# Reading a minibinder interface, one side chain at a time

The starting design is a helical minibinder of 85 residues, and the calculation finds no dependable way to seat it on its target, an immunoglobulin super DCC subclass member from Perkinsus. All structures and effects on binding described here are computed, not measured.

Target sequence: MRFLVDALVATLVAADSACTAKDKTIMANDHFPGVLWQCSKDALAFPKLIIPTCLNTDCGLSKGCGECFGDFGQCGLQCVNQCLKTPSSDDCRTCMDKHGCNKPLLKCTGLDKLFPAPTKKYSKCL

Starting binder sequence: NNLSKAERKKLKKQLKKLLKKLQKLAEKTMKAIENGEADEELEEEAEAIEAEYDQAMAGASDPGEMAEEVKEAIENVKIVLRFLQ

In silico complex, binder last:
């Protein structure tokens, strides 16, 4: 009885992540990290305003899920010197970890782990 | 809410102009970082935009969404400008 109630409550509460199953399929697109890189560069000083719309337009990501990446980009402004040209670099990774940018992204999106850092920018998901 | 309808419309136009200035400043700043080039004019431009924002907001007690966007963008540009230092 307790496990059934806990399972029902957990199911209802588990809908608190911002990304749907469709969003997770989109985030698994091979081009998605590269589109995120392009959107983040295009956003400049407006990551929370621009990144959600950019990801929605270019990959079909829901606006709510895209806000996770807007917040991620806002945090990442502290690491622009390390990440702008070389998001796959160890310096970028170390800076993003130091500023605590990665854990909130995983919690917001519901991902178990970060997707690989991009080596190429893309304008759209496949 | 303390502002008249006409004053709110004027403030909105001023804030839209500031957002456009900040977008251009951010583009210049990011390009300077990519090129490794110091540019004293960028810091001066940011200070001028911040002063214009403060003047526009003088006497306003209810910052709208656009005012918060401009303030956040000013802070973000200042963060990025530290890397040209």

Each candidate makes one change to the reference, the best binder so far, which at first is the starting design.

## Helix 1 and the target's Leu44

What happens on changing the binder's glutamate 27 to lysine? This reverses a charge on helix 1, where the uncertain starting pose leaves the glutamate's contacts unknown.

Result: The candidate ranks better and becomes the reference. The binder now has a defined placement, with Lys27 against Leu44 in a target loop. Lysine's long hydrocarbon stem may suit the leucine, though the charge could also matter.

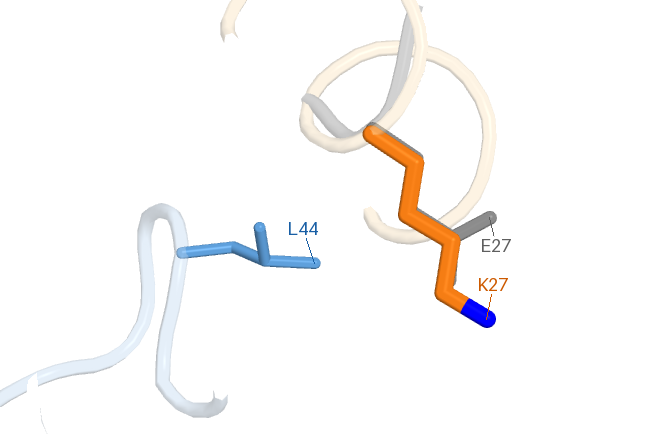
Glutamate 27 to lysine beside target Leu44, with the old side chain in gray, the new one in orange and the target in blue. Dashes in these pictures mark polar contacts in a single prediction; some don't hold up in repeat predictions, and the text doesn't count them.

## Helix 3 and position 34 of helix 1

The binder's Val80, on helix 3, just grazes the target's Leu77 and Val80. How does changing valine 80 to aspartate affect the binder?

Result: The change is predicted to weaken binding, and the pose becomes uncertain. A likely cause is that a carboxylate gives up water near these nonpolar residues and gets nothing in return.

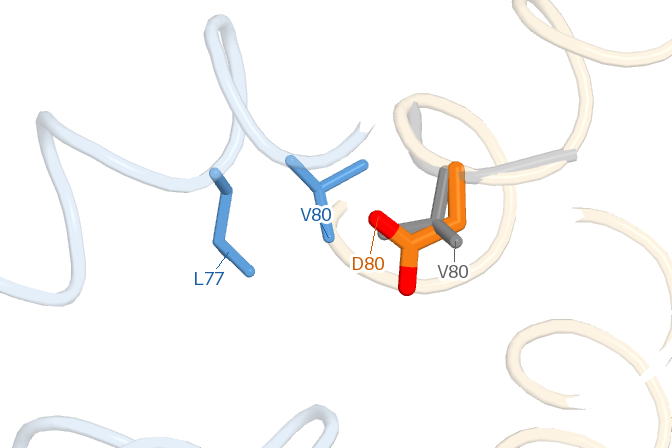
Binder valine 80 to aspartate, with the target's Leu77 and Val80.

On helix 1, the binder's Glu34 forms a salt bridge with target Lys41, rests against Leu84 and Lys85, and makes a backbone hydrogen bond to Lys85. What follows from changing glutamate 34 to aspartate?

Result: This candidate ranks worse and cannot be placed reliably. Aspartate keeps the charge but is one carbon shorter, which suggests that reach matters.

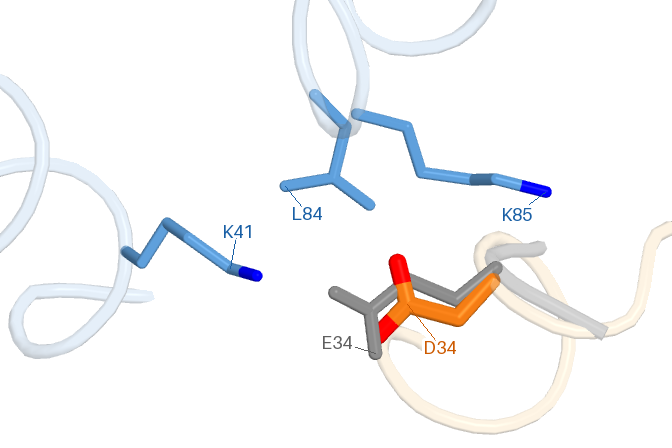
Glutamate 34 to aspartate, laid onto the reference pose, with target Lys41, Leu84 and Lys85.

The binder's Val77, on helix 3, makes only glancing contact with target Ala45. What does changing valine 77 to alanine do?

Result: The modelled interaction gets far weaker, and no clear pose remains. So light a contact does not explain so large an effect; perhaps the valine also supports the binder's own fold.

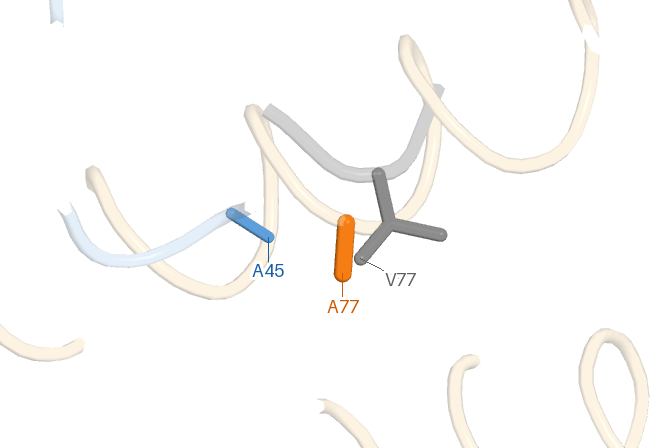
Valine 77 to alanine, with target Ala45.

What about changing glutamate 34 to tyrosine? An uncharged aromatic side chain replaces the one that pairs with target Lys41 and lies along Leu84 and Lys85.

Result: The ranking is about the same, and the reference keeps Glu34. Tyrosine loses the salt bridge but preserves the packing against target Leu84 and Lys85 and the backbone hydrogen bond. The charge pair seems dispensable when a large side chain covers this patch.

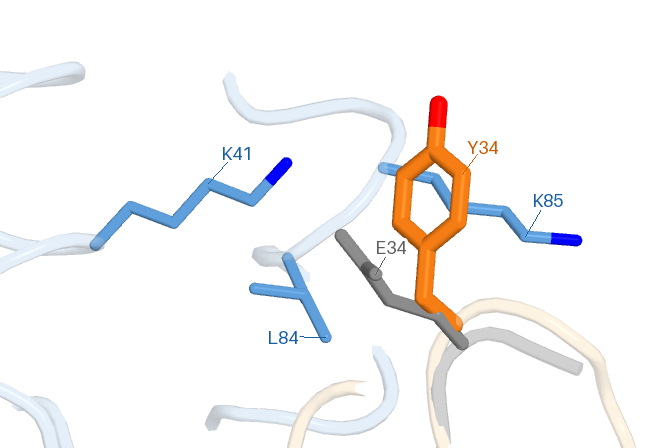
Glutamate 34 to tyrosine, with target Lys41, Leu84 and Lys85.

The binder's Ala73, on helix 3, sits against Phe46 in the target loop. How does the design respond to changing alanine 73 to valine?

Result: Valine is disfavored by the calculation, which no longer settles on a placement. There may be room for little more than a methyl group here, and valine's branching also suits a helix less well.

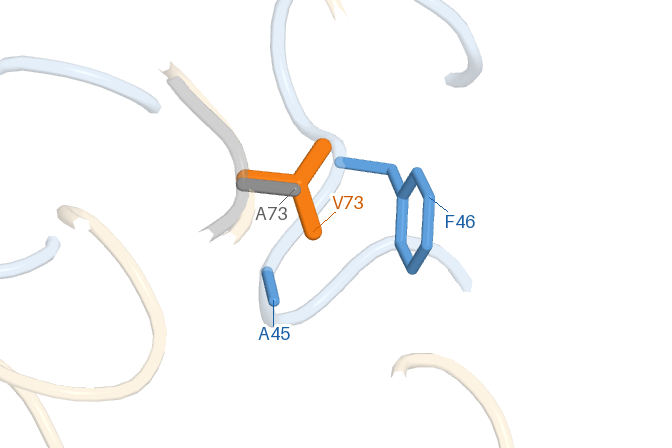
Alanine 73 to valine, with target Ala45 and Phe46.

A turn further along, the binder's Asn76 hydrogen bonds to target Gln74 and the backbone of Ala45, while touching Ala45 and Leu77. What comes of changing asparagine 76 to tryptophan?

Result: The candidate is expected to be a much weaker binder, and its pose is unresolved. The bulky ring probably cannot fit where the small amide links the target's loop and helix.

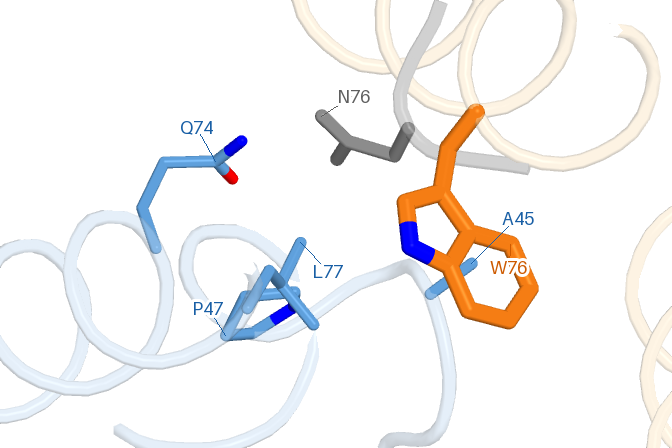
Asparagine 76 to tryptophan, with target Ala45, Pro47, Gln74 and Leu77.

Back on helix 1, changing glutamate 34 to glycine removes the side chain that meets target Lys41, Leu84 and Lys85. Where does this candidate rank?

Result: It ranks worse. The backbone hydrogen bond to target Lys85 survives and binder Phe83 gains contact with target Gln78, but the salt bridge and packing at position 34 disappear. Since tyrosine manages without the bridge, lost packing or glycine's flexibility is the likelier cause.

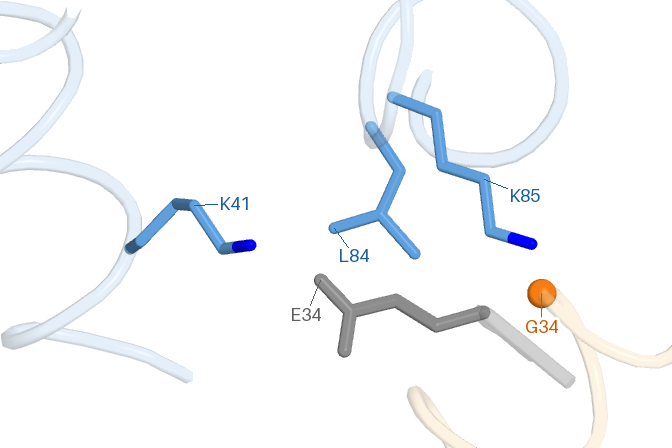
Glutamate 34 to glycine, with target Lys41, Leu84 and Lys85.

Changing asparagine 76 to glutamine keeps an amide and adds a carbon at the position that hydrogen bonds to target Ala45 and Gln74. What is the effect?

Result: Binding is predicted to weaken greatly, with no trustworthy pose. Having the same functional group is apparently not enough, probably because these hydrogen bonds need it at a particular distance and angle.

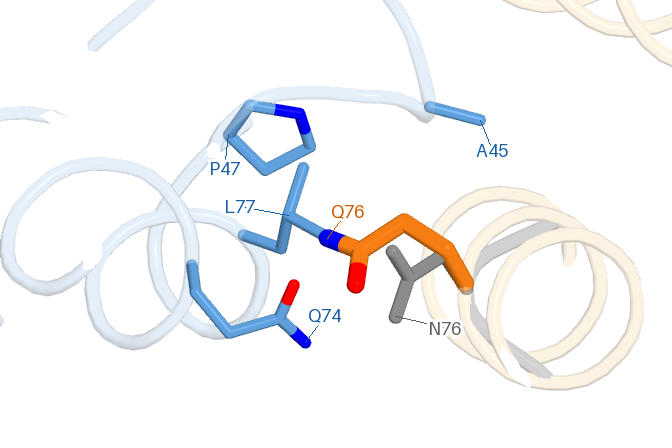
Asparagine 76 to glutamine, laid onto the reference pose, with target Ala45, Pro47, Gln74 and Leu77.

The binder's Glu72, on helix 3, forms a salt bridge with target Lys48. How does changing glutamate 72 to histidine fare?

Result: The modelled interaction gets weaker and the placement becomes doubtful. Histidine is mostly uncharged at neutral pH, so it presumably cannot replace glutamate's attraction to the lysine.

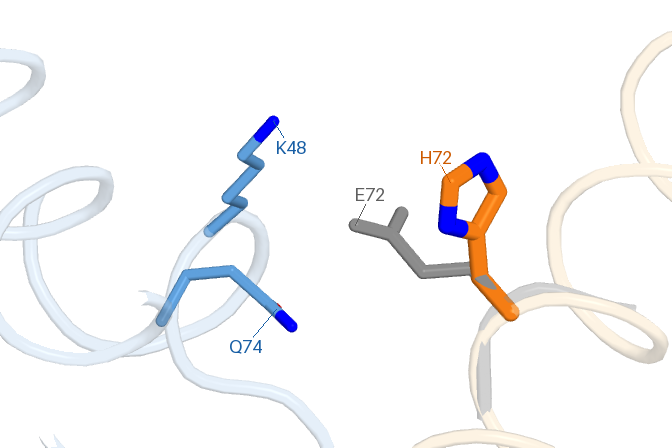
Glutamate 72 to histidine, with target Lys48 and Gln74.

What does the calculation make of changing glutamate 34 to asparagine? A neutral amide replaces the acid that contacts target Lys41, Leu84 and Lys85.

Result: The change is disfavored, leaving no reliable pose. Aspartate, glycine and asparagine all fall behind while tyrosine holds level, a pattern that points to side chain size more than charge.

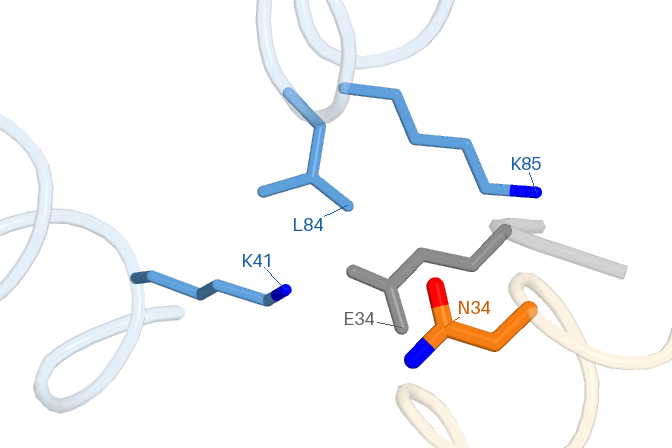
Glutamate 34 to asparagine, with target Lys41, Leu84 and Lys85.

## Around the target's Leu77 and Phe46

The binder's Ile79, on helix 3, leans on Leu77 in a target helix. What happens on changing isoleucine 79 to lysine?

Result: The candidate ranks worse, and its contacts cannot be assigned with confidence. A flexible, charged side chain is probably a poorer partner for this leucine than compact, nonpolar isoleucine.

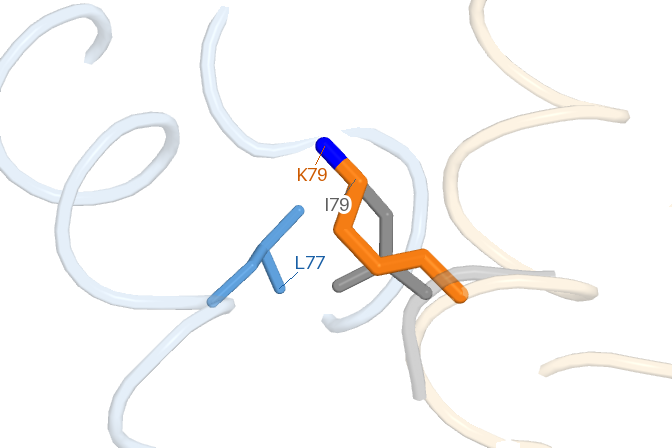
Isoleucine 79 to lysine, with target Leu77.

On helix 1, the binder's Leu22 lightly brushes target Phe46. How does changing leucine 22 to lysine compare with the reference?

Result: A far weaker binder is expected, with no settled pose. The faint contact alone does not account for this. Leucine may help hold the binder's helices together, in a spot where a charge would be costly to bury.

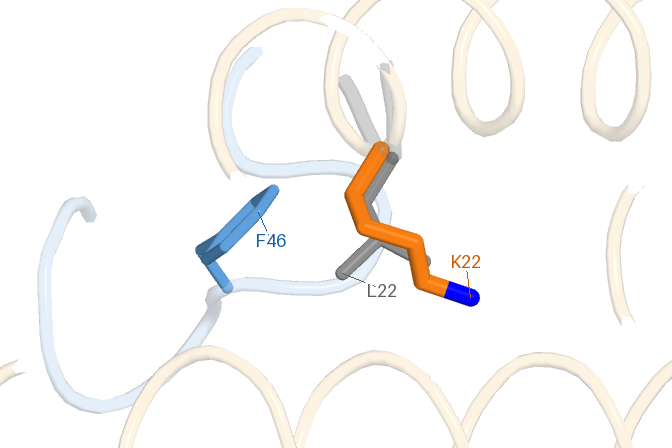
Leucine 22 to lysine, laid onto the reference pose, with target Phe46.

Near the end of helix 3, the binder's Phe83 lies against target Val80 and Asn81. What follows from changing phenylalanine 83 to glutamine?

Result: The change is predicted to strengthen binding greatly, and this candidate becomes the reference. Gln83 hydrogen bonds to the backbone of target Leu77, Val80 and Asn81 and rests against Gln78. Elsewhere, binder Ile33 gains contact with target Val80 and Asn81, and binder Ile79 with target Gln78. Binder Ala26 loses touch with target Leu44, and Glu34 gives up its backbone hydrogen bond to target Lys85. The amide likely satisfies backbone groups that a phenyl ring cannot, and may let the neighboring residues settle closer.

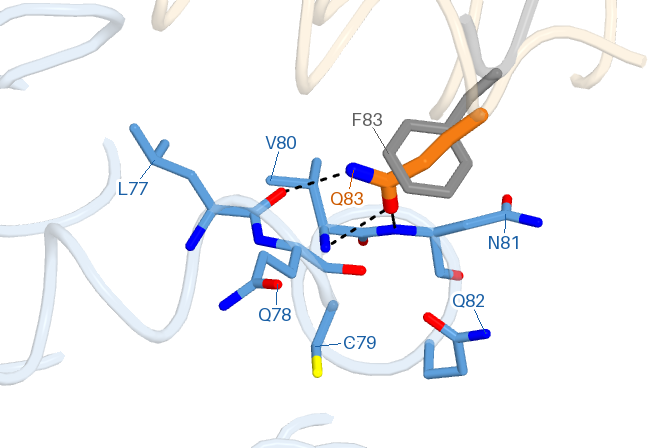
Phenylalanine 83 to glutamine, with the target stretch from Leu77 to Gln82.

With Gln83 in place, what does changing asparagine 76 to valine do? The asparagine touches target Ala45 and Leu77 and hydrogen bonds to Ala45 and Gln74; valine is similar in size and nonpolar.

Result: This candidate ranks far worse and has no dependable placement. Valine's side chain cannot form hydrogen bonds. Together with tryptophan and glutamine, it suggests that the site needs both short length and polarity.

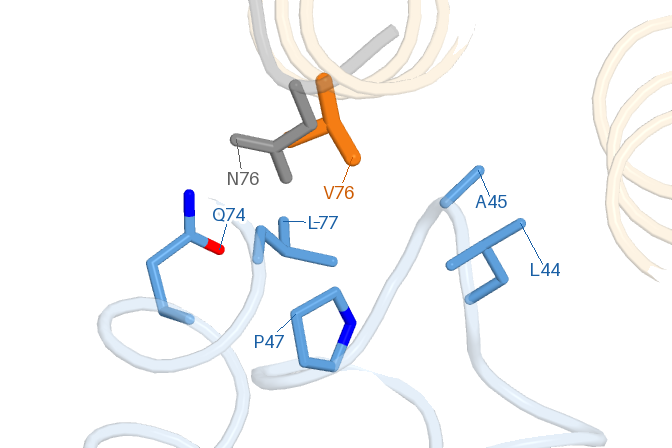
Asparagine 76 to valine, with target Leu44, Ala45, Pro47, Gln74 and Leu77.

The binder's Leu19, on helix 1, contacts target Phe46. What is the effect of changing leucine 19 to methionine, which is also nonpolar but unbranched?

Result: The modelled interaction gets much stronger, making this the new reference. Met19 still meets target Phe46, while binder Gln23 now touches target Leu44 and hydrogen bonds to the backbone of Ala43 and Ala45. Binder Asn76 loses its packing against Ala45 but keeps the hydrogen bond. Methionine's flexibility may let helix 1 sit better along the loop, so the benefit could arise a turn away from the change.

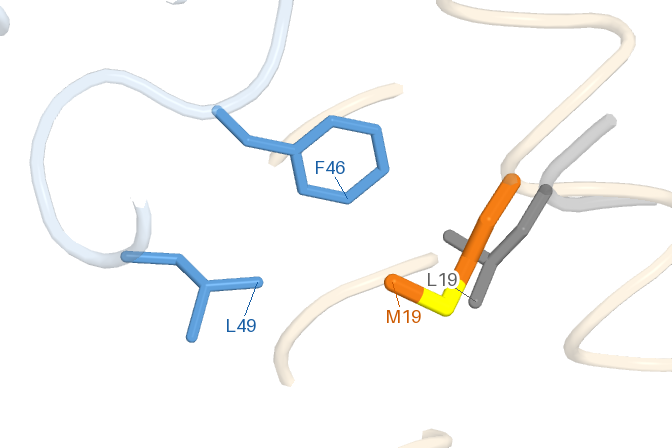
Leucine 19 to methionine, with target Phe46 and Leu49.

The binder's Lys27 rests against target Leu44. How does changing lysine 27 to arginine affect the ranking?

Result: Predicted binding is essentially unchanged, and Lys27 stays. Arginine contacts the same leucine, so either long, positive side chain appears to serve.

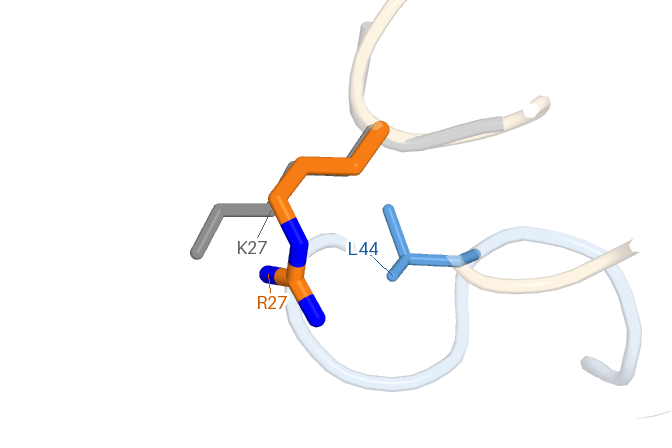
Lysine 27 to arginine, with target Leu44.

## The interface as a whole

The best design carries three changes: glutamate 27 to lysine, phenylalanine 83 to glutamine and leucine 19 to methionine. It ranks far better than the start, and its interface is predicted with confidence.

Final binder sequence: NNLSKAERKKLKKQLKKLMKKLQKLAKKTMKAIENGEADEELEEEAEAIEAEYDQAMAGASDPGEMAEEVKEAIENVKIVLRQLQ

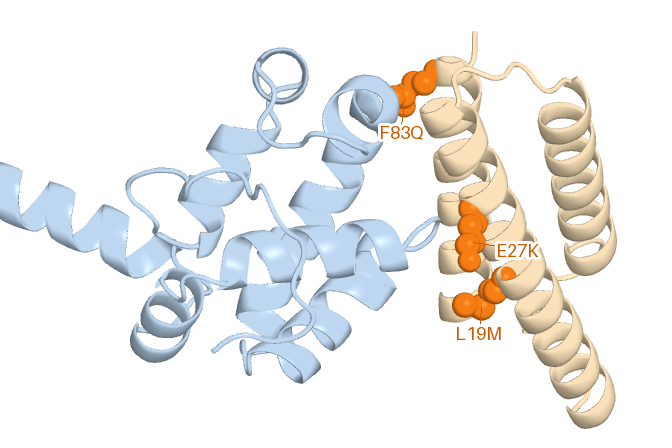
The final complex, with the target in pale blue, the binder in pale orange and the side chains that differ from the start as orange spheres.

The predictions favor a binder that covers the target's loop from Leu44 to Phe46 and its helix around Leu77, with amides placed to meet the backbone of both. On the binder, Gln23 and Asn76 bond to the loop and Gln83 to the helix. Nonpolar side chains surround them: flexible Met19, Leu22 and small Ala73 face target Phe46, while the binder's Ile79 and Val80 face target Leu77.

Elsewhere on the binder, the calculation prefers lysine or arginine at 27, a side chain with the reach of glutamate or tyrosine at 34, and glutamate at 72 opposite target Lys48. It disfavors the charges tried at 22, 79 and 80, short side chains at 34, extra bulk at 73 and trimming Val77. Asn76 is especially worth keeping, since a bulkier, a longer and a nonpolar replacement are each predicted to weaken binding greatly.